Mutations in a minibinder directed at heme-binding protein

Target, heme-binding protein: MSTTAVTPLTTQDAEALVTAAHHAAEAAGVTVSVTVLDAGGHLLAFRRDDRAVLISGETSTRKAYTALQLNAPTADLVDAVQPGGLFHTLPTALDRPLLFLAGGVPVHREGRLIGAIGVGGGAPDQDHGFASAAVRALA

Starting minibinder: SETRRRLRAARRVLRETPLSRAERIIHRALLEQADGALEYGPNYEPRGTGDSAEHLARVLAEHFRDYRRRKAAQ

A model of the two together, with the target as the first chain:
Amino acid sequence: MSTTAVTPLTTQDAEALVTAAHHAAEAAGVTVSVTVLDAGGHLLAFRRDDRAVLISGETSTRKAYTALQLNAPTADLVDAVQPGGLFHTLPTALDRPLLFLAGGVPVHREGRLIGAIGVGGGAPDQDHGFASAAVRALA
Amino acid sequence: SETRRRLRAARRVLRETPLSRAERIIHRALLEQADGALEYGPNYEPRGTGDSAEHLARVLAEHFRDYRRRKAAQ
């Protein structure tokens, strides 16, 4: 058991992340869904823009989960699942599916992984930018 | 055990195989999860994912085996 705990991602933190990601998306004219998970993969906050494509809720959650599971932005992981890559069949190999599209970003505090954010609905690189902007705003 | 043998082999892969940056990130993450699951069970807090150490070790071993087969066929 650790003698010093890092402050966990709170509901207030998660709502701030959701708000910041939506603000960044709105500035770009993009409608999105945003999911925030804690370190254990439990949902802390979610919001879908009324006009975001319906699948974006699920993809935002899968991107957050994937960034959490692998402790890296999903943007950094896409190449590993391409044909010929070591992990091309990994997306469906574990108990829960992984989604290797940009838009998932881990959240760290004092060097420890405390959660993740996922953004879906824009182009993958836009979604990554919105998620990254939110994480920077929280810090 | 076979799980521990597979995890030792997976550590050698990480050290000795010319993997891409993305492949190294994933490989390291799965190894860390397998170590936690082996020590504390698959649902350990806060980082357990529900996958057993046996399952994670098998996934690593099978993906590398298939990778080597594809490389040998080139």
């Amino acid at each position: 058991m650790s003698t010093t705990a890092v402050t966990p991602l709170t509901t207030q933190d998660a709502e701030a992340l959701v708000t910041a990601a939506h603000h960044a998306a709105e500035a770009a004219g993009v409608t999105v869904s945003v999911t925030v998970l804690d370190a254990g993969g439990h949902l802390l906050a979610f919001r879908r823009d009324d006009r975001a494509v319906l699948i974006s809720g699920e993809t935002s959650t899968r991107k957050a989960y994937t960034a959490l599971q692998l402790n890296a932005p999903t943007a950094d992981l896409v190449d590993a699942v391409q044909p010929g890559g070591l992990f091309h069949t990994l997306p469906t190999a574990l108990d829960r599916p992984l989604l290797f599209l940009a838009g998932g970003v881990p959240v760290h505090r004092e060097g420890r992984l405390i959660g993740a954010i996922g953004v879906g609905g824009g182009a993958p690189d836009q979604d990554h930018g919105f998620a990254s902007a939110a994480v920077r705003a929280l810090a | 055990s076979e799980t521990r043998r597979r995890l030792r082999a997976a550590r050698r892969v990480l050290r000795e195989t010319p993997l891409s940056r993305a492949e190294r990130i994933i490989h390291r993450a799965l190894l860390e999860q397998a170590d936690g699951a082996l020590e504390y069970g698959p649902n350990y807090e806060p980082r357990g994912t529900g996958d057993s150490a046996e399952h994670l070790a098998r996934v690593l071993a099978e993906h590398f085996r298939d990778y080597r087969r594809r490389k040998a066929a080139q």

All structures, and all gains, losses and neutral effects described here, are computed rather than measured.

The first candidate introduces H55V and Y67F into the starting design, the initial parent. Binder H55 hydrogen-bonds to the backbone of target A93 and rests against L94, while binder Y67 lies over target G85 and L86. The substitutions are predicted to be neutral with respect to affinity, and the parent is kept. V55 loses the hydrogen bond, but F67 covers the same residues as tyrosine, suggesting that the hydroxyl adds little.

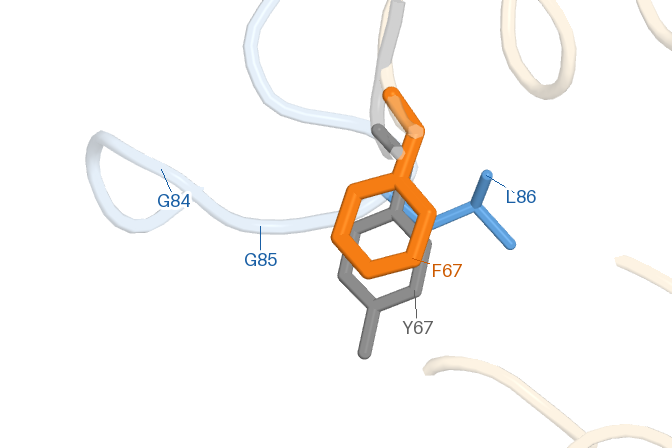
Y67F near target G84, G85 and L86, with the old side chain gray, the new one orange and target residues blue. Dashes in these pictures mark polar contacts in a single prediction; a bond that most other predictions lack is treated as absent in the text.

V59L enlarges a valine in binder helix 3 that touches target A93 and L94. The mutation is likely detrimental to binding relative to the parent and is dropped. Leucine also reaches target L90, but binder R47, T49 and H55 lose contacts, so the extra bulk may shift the binder's seating.

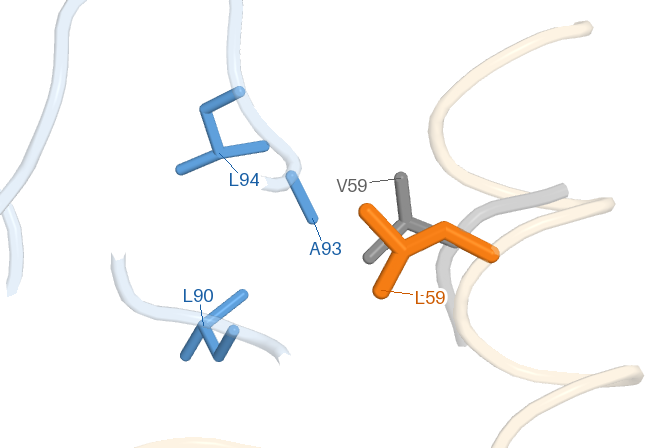
V59L near target L90, A93 and L94.

The next candidate combines Q33Y, L56F and F64A. Binder Q33 hydrogen-bonds to the backbone and side chain of target Q69, L56 grazes target L94, and F64 leans on target L86. The combination probably impairs recognition of the target and is discarded. Y33 keeps the bonds and F56 meets L94 more fully, but A64 nearly loses L86 and other helix 3 contacts loosen. No single cause can be separated.

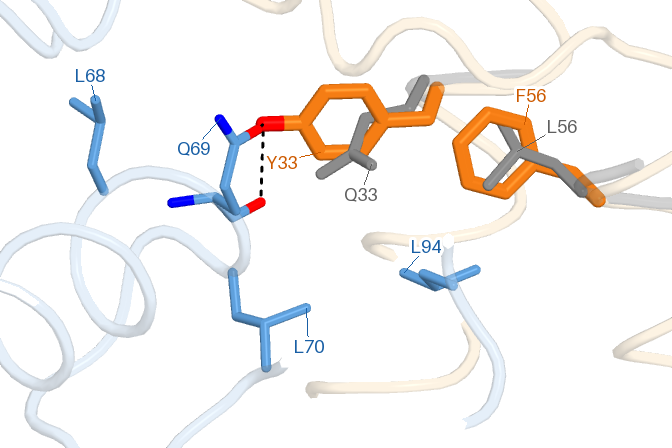
Q33Y and L56F near target L68, Q69, L70 and L94.

E23W, I25H and T49I are tested together. Binder E23 touches target A80, L86 and F87 and hydrogen-bonds to the L86 backbone, I25 touches target L77, and T49 touches target Q69. The predicted verdict is a severely impaired binder, which is rejected. No reliable bound arrangement emerges, so crowding by tryptophan or a polar ring against L77 can only be conjectured.

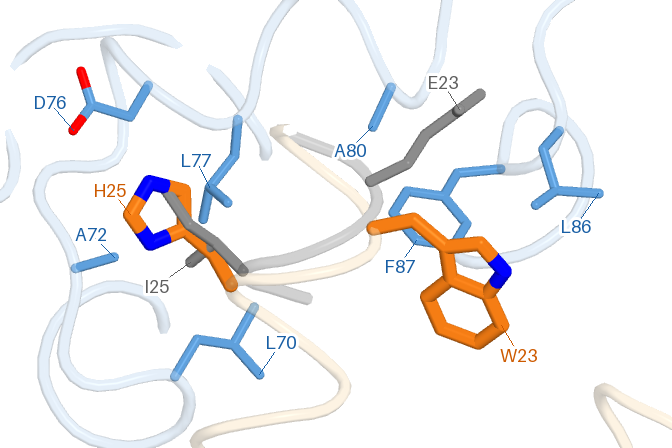
E23W and I25H near target L70, L77, A80, L86 and F87.

H27Y and F64T alter binder residues that lie against target F87 and L86, respectively. The substitutions are predicted to enhance affinity, and this candidate becomes the parent. Y27 spans both L86 and F87, whereas T64 only brushes L86. The larger ring may take over coverage of this hydrophobic patch, although neither mutation is tested alone.

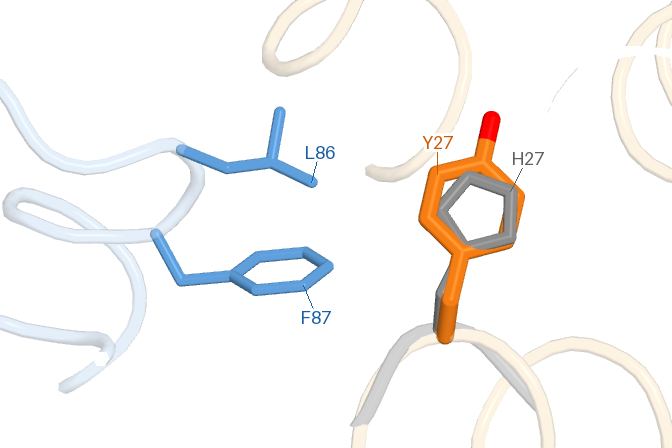
H27Y near target L86 and F87.

I26M, T49E and L60V follow. Binder I26 nestles among target L70, L77 and F87, T49 touches target Q69, and L60 meets target F87. The set is likely to be highly detrimental to binding and is abandoned. The complex cannot be modelled with confidence, though reshaping both I26 and L60 could plausibly spoil the fit around F87.

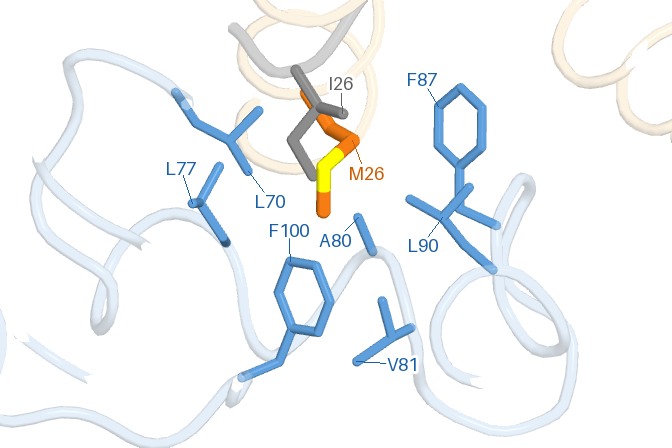
I26M near target L70, L77, F87, L90 and F100.

Another candidate carries T17E, Q33L and H63S. Binder T17 has no persistent target contact, Q33 bonds to target Q69, and H63 touches target L86 and F87 while hydrogen-bonding to T89 and the L90 backbone. Together the mutations probably enhance recognition, and all pass into the new parent. E17 remains free, L33 gives up the Q69 bonds and S63 retains only F87, while binder R70 gains a hydrogen bond to the backbone of target G84. The contacts do not readily explain the gain, but a smaller residue 63 may let helix 3 settle differently.

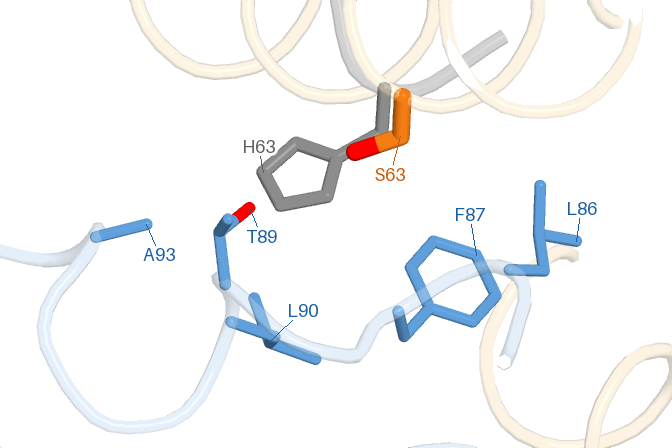
H63S near target L86, F87, T89 and L90.

L33H replaces the binder leucine that now only skims target Q69. The predicted verdict is an improved binder, which becomes the parent. Histidine restores hydrogen bonds to both the backbone and side chain of Q69. Because the mutation is made alone, it suggests that this polar site prefers a hydrogen-bonding partner to a purely hydrophobic one.

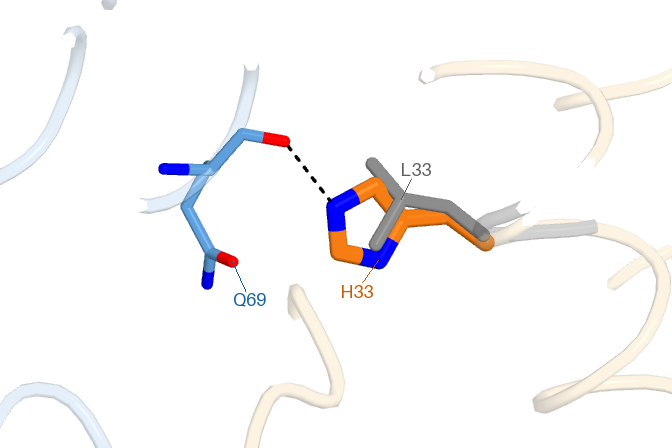
L33H near target Q69.

R21M, Y27F and D51L are introduced together. Binder R21 forms a salt bridge with target D76, Y27 covers target L86 and F87, and D51 touches target L94 and D95 and hydrogen-bonds to the D95 backbone. The substitutions are predicted to reduce affinity sharply and are not retained. F27 preserves the ring contacts, but M21 disengages, L51 keeps only L94, and binder H55 loses its bond to target A93. The lost polar contacts may be responsible.

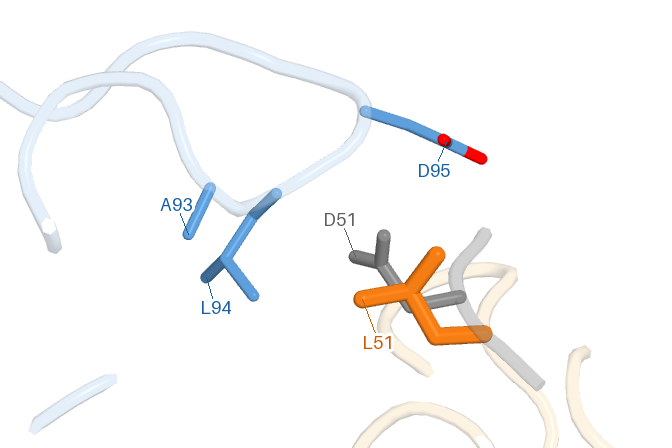
D51L near target A93, L94 and D95.

R70Y changes a binder arginine that hydrogen-bonds to the backbone of target G84 and G85. The mutation is likely neutral for binding, so the parent stands. Tyrosine lies against G84 without either bond, implying that the bonds contribute little or that ring contact compensates.

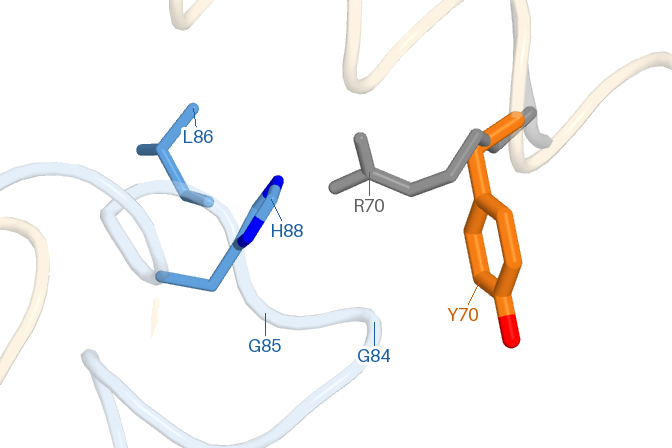
R70Y near target G84, G85, L86 and H88.

The next pair is I25Y and P46L. Binder I25 sits against target A72 and L77, and the loop residue P46 lightly contacts target A39 and G40. The pair probably impairs recognition greatly and is discarded. Y25 keeps the same partners and L46 just reaches G40, while target L90 trades binder L30 for I26. These modest changes leave the large loss unexplained, although ring bulk or a more flexible loop could contribute.

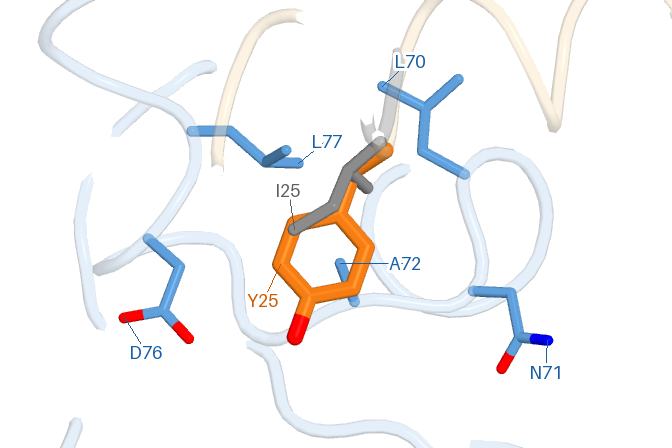
I25Y near target L70, A72, D76 and L77.

E23L and D51P replace binder carboxylates, the former beside target L86 and the latter bonded to the backbone of target D95. The predicted verdict is a much poorer binder, and the parent is unchanged. L23 makes only glancing contacts, P51 loses D95, and binder Y27 and L30 lose hydrophobic partners. Both helix 2 and the following loop appear to be disturbed.

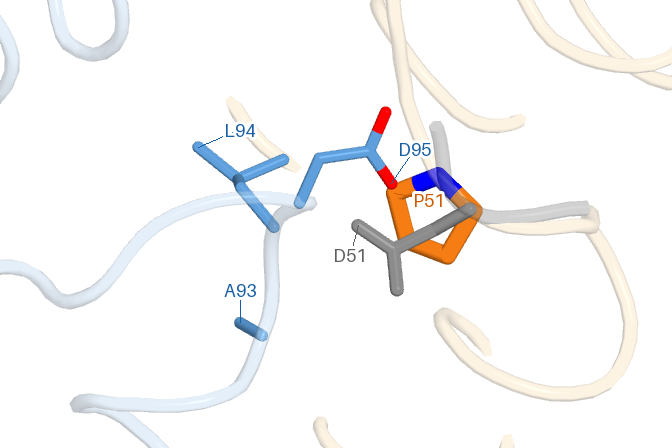
D51P near target A93, L94 and D95.

G50E adds a side chain to a binder loop glycine that scarcely reaches target D95. The substitution is predicted to reduce affinity and is dropped. E50 forms a salt bridge with target R96, but binder D51 now lies close to the like-charged D95, and contacts with target A72 and G85 lapse. Repulsion, or the loss of glycine's backbone freedom, may outweigh the new ion pair.

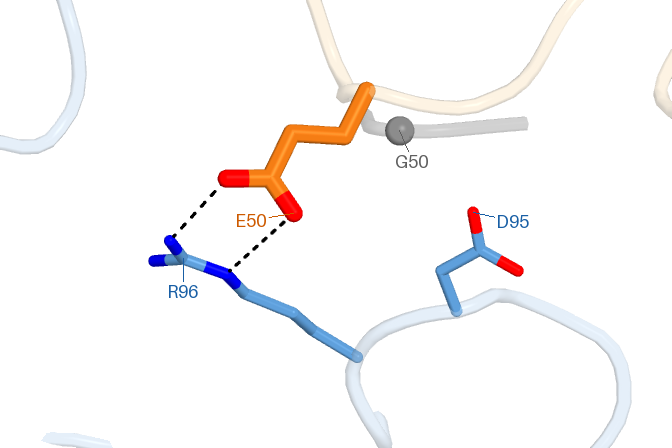
G50E near target D95 and R96.

I26V, R47Q and R70P make up the following candidate. Binder I26 touches target L77 and F87, R47 lies along target L68 and L113 and hydrogen-bonds to Q69, and R70 bonds to target G84 and G85. The set is likely detrimental to binding and is rejected. V26 loses L77, Q47 keeps polar contacts but not the hydrophobic ones, and P70 disengages. Shorter side chains probably bury less surface, and proline may also distort helix 3.

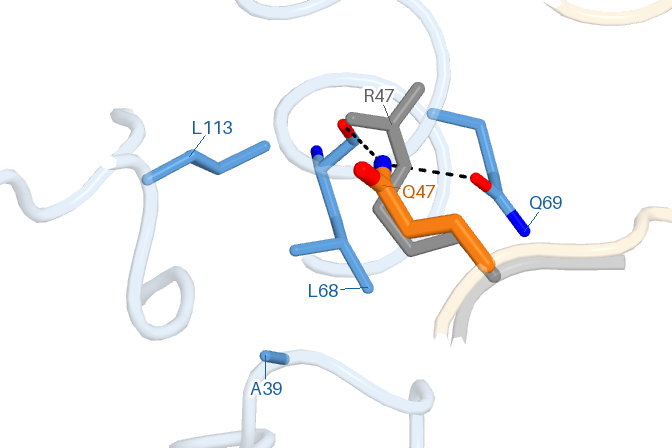
R47Q near target A39, L68, Q69 and L113.

A22I, E23F and T49M each add bulk. Binder A22 touches target L77, E23 touches target L86, and T49 sits loosely near target Y65, Q69, D95 and R96. The mutations probably weaken recognition severely and are not kept. I22 shifts to target A80, M49 meets Q69, and F23 contacts L86 and F87, both of which binder Y27 loses. The new ring may displace tyrosine from the patch.

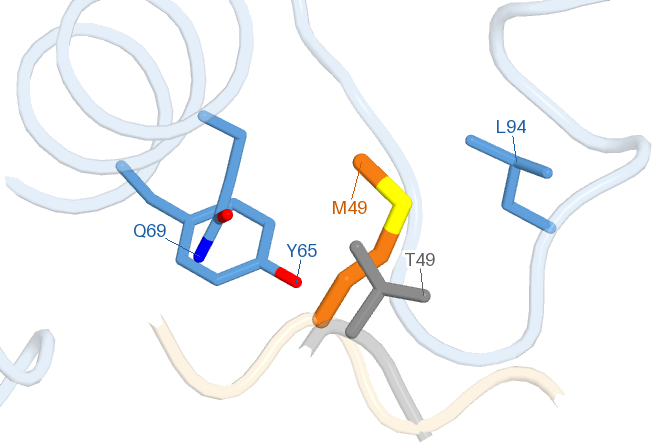
T49M near target Y65, Q69 and L94.

R21S shortens the binder arginine paired with target D76. The predicted verdict is an equivalent binder, and the parent is retained. Serine makes no lasting contact, so the salt bridge appears dispensable, and its loss alone is unlikely to explain the earlier result with R21M, Y27F and D51L.

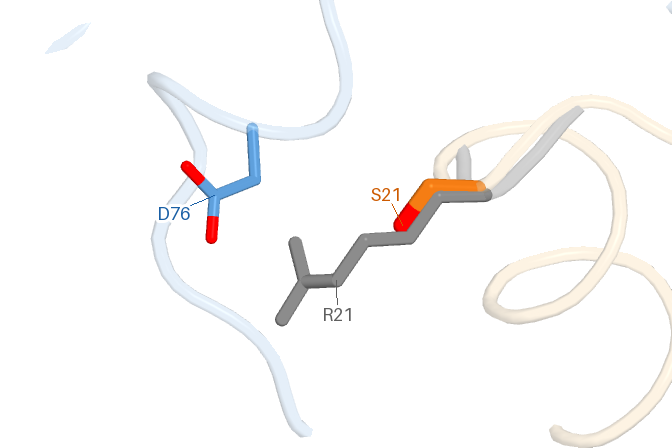
R21S near target D76.

Y67H alters the binder ring lying over target G85 and L86. The substitution is predicted to be neutral for affinity and is not adopted. Histidine keeps L86 but not G85. As with phenylalanine earlier, a ring against L86 seems sufficient.

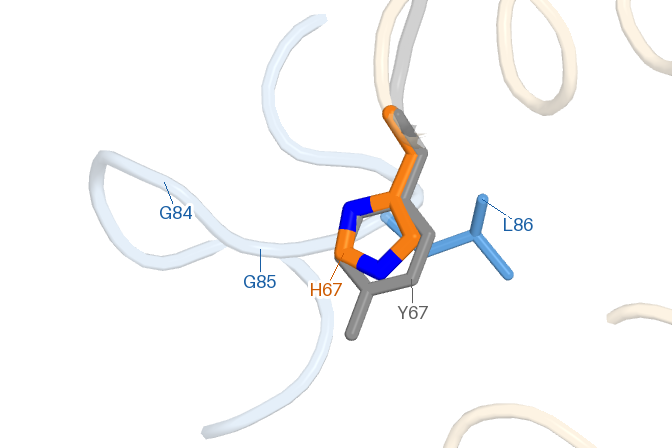
Y67H near target G84, G85 and L86.

H33L and H55E replace binder histidines that hydrogen-bond to target Q69 and the backbone of target A93, respectively. The pair is likely to be strongly detrimental to binding and is discarded. Both residues lose their bonds, E55 rests against target L94, and binder R47 and D51 also lose hydrogen bonds. Reversing L33H probably accounts for part of the decline, and placing another negative charge near target D95 may add to it.

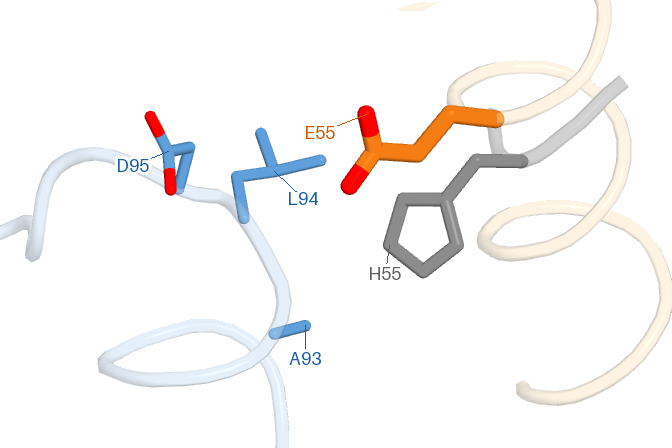
H55E near target A93, L94 and D95.

A29Y and D51W place large rings where binder A29 touches target L70 and binder D51 bonds to the backbone of target D95. The mutations probably impair recognition markedly, and the parent stands. Y29 hydrogen-bonds to target Q69, but binder H33 loses its bonds there. W51 reaches target R96 and bonds to the D95 side chain instead of its backbone. The new contacts seem to come at the expense of better ones.

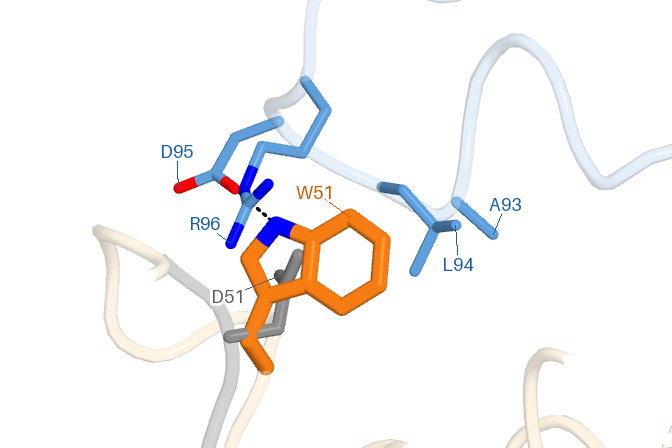
D51W near target A93, L94, D95 and R96.

The best design carries T17E, H27Y, Q33H, H63S and F64T, and is predicted to bind far better than the start, with a confidently modelled interface.

Final minibinder: SETRRRLRAARRVLREEPLSRAERIIYRALLEHADGALEYGPNYEPRGTGDSAEHLARVLAESTRDYRRRKAAQ

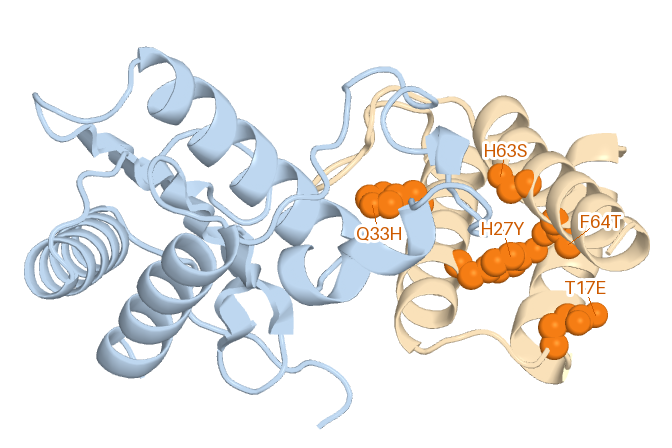
The final complex, with the target pale blue, the binder pale orange and side chains that differ from the start as orange spheres.

The predictions favor close hydrophobic coverage of target L70, L77, L86, F87 and L90, supplied by binder I25, I26, L30 and L60, small alanines at 22 and 29, and tyrosine at 27. Small polar residues at 63 and 64 accompany gains, though only in combination with other mutations. Target Q69 favors hydrogen-bonding partners, namely binder H33 and R47, whose long side chain also covers target L68 and L113. The binder loop is best left with G50 and D51, although D51 is never varied alone. Binder positions 21, 67 and 70 tolerate some substitution. The predictions disfavor leucine at 59, glutamate at 50, and combinations that add bulk at 22, 23, 25 or 29 or trim I26, even when they create new contacts.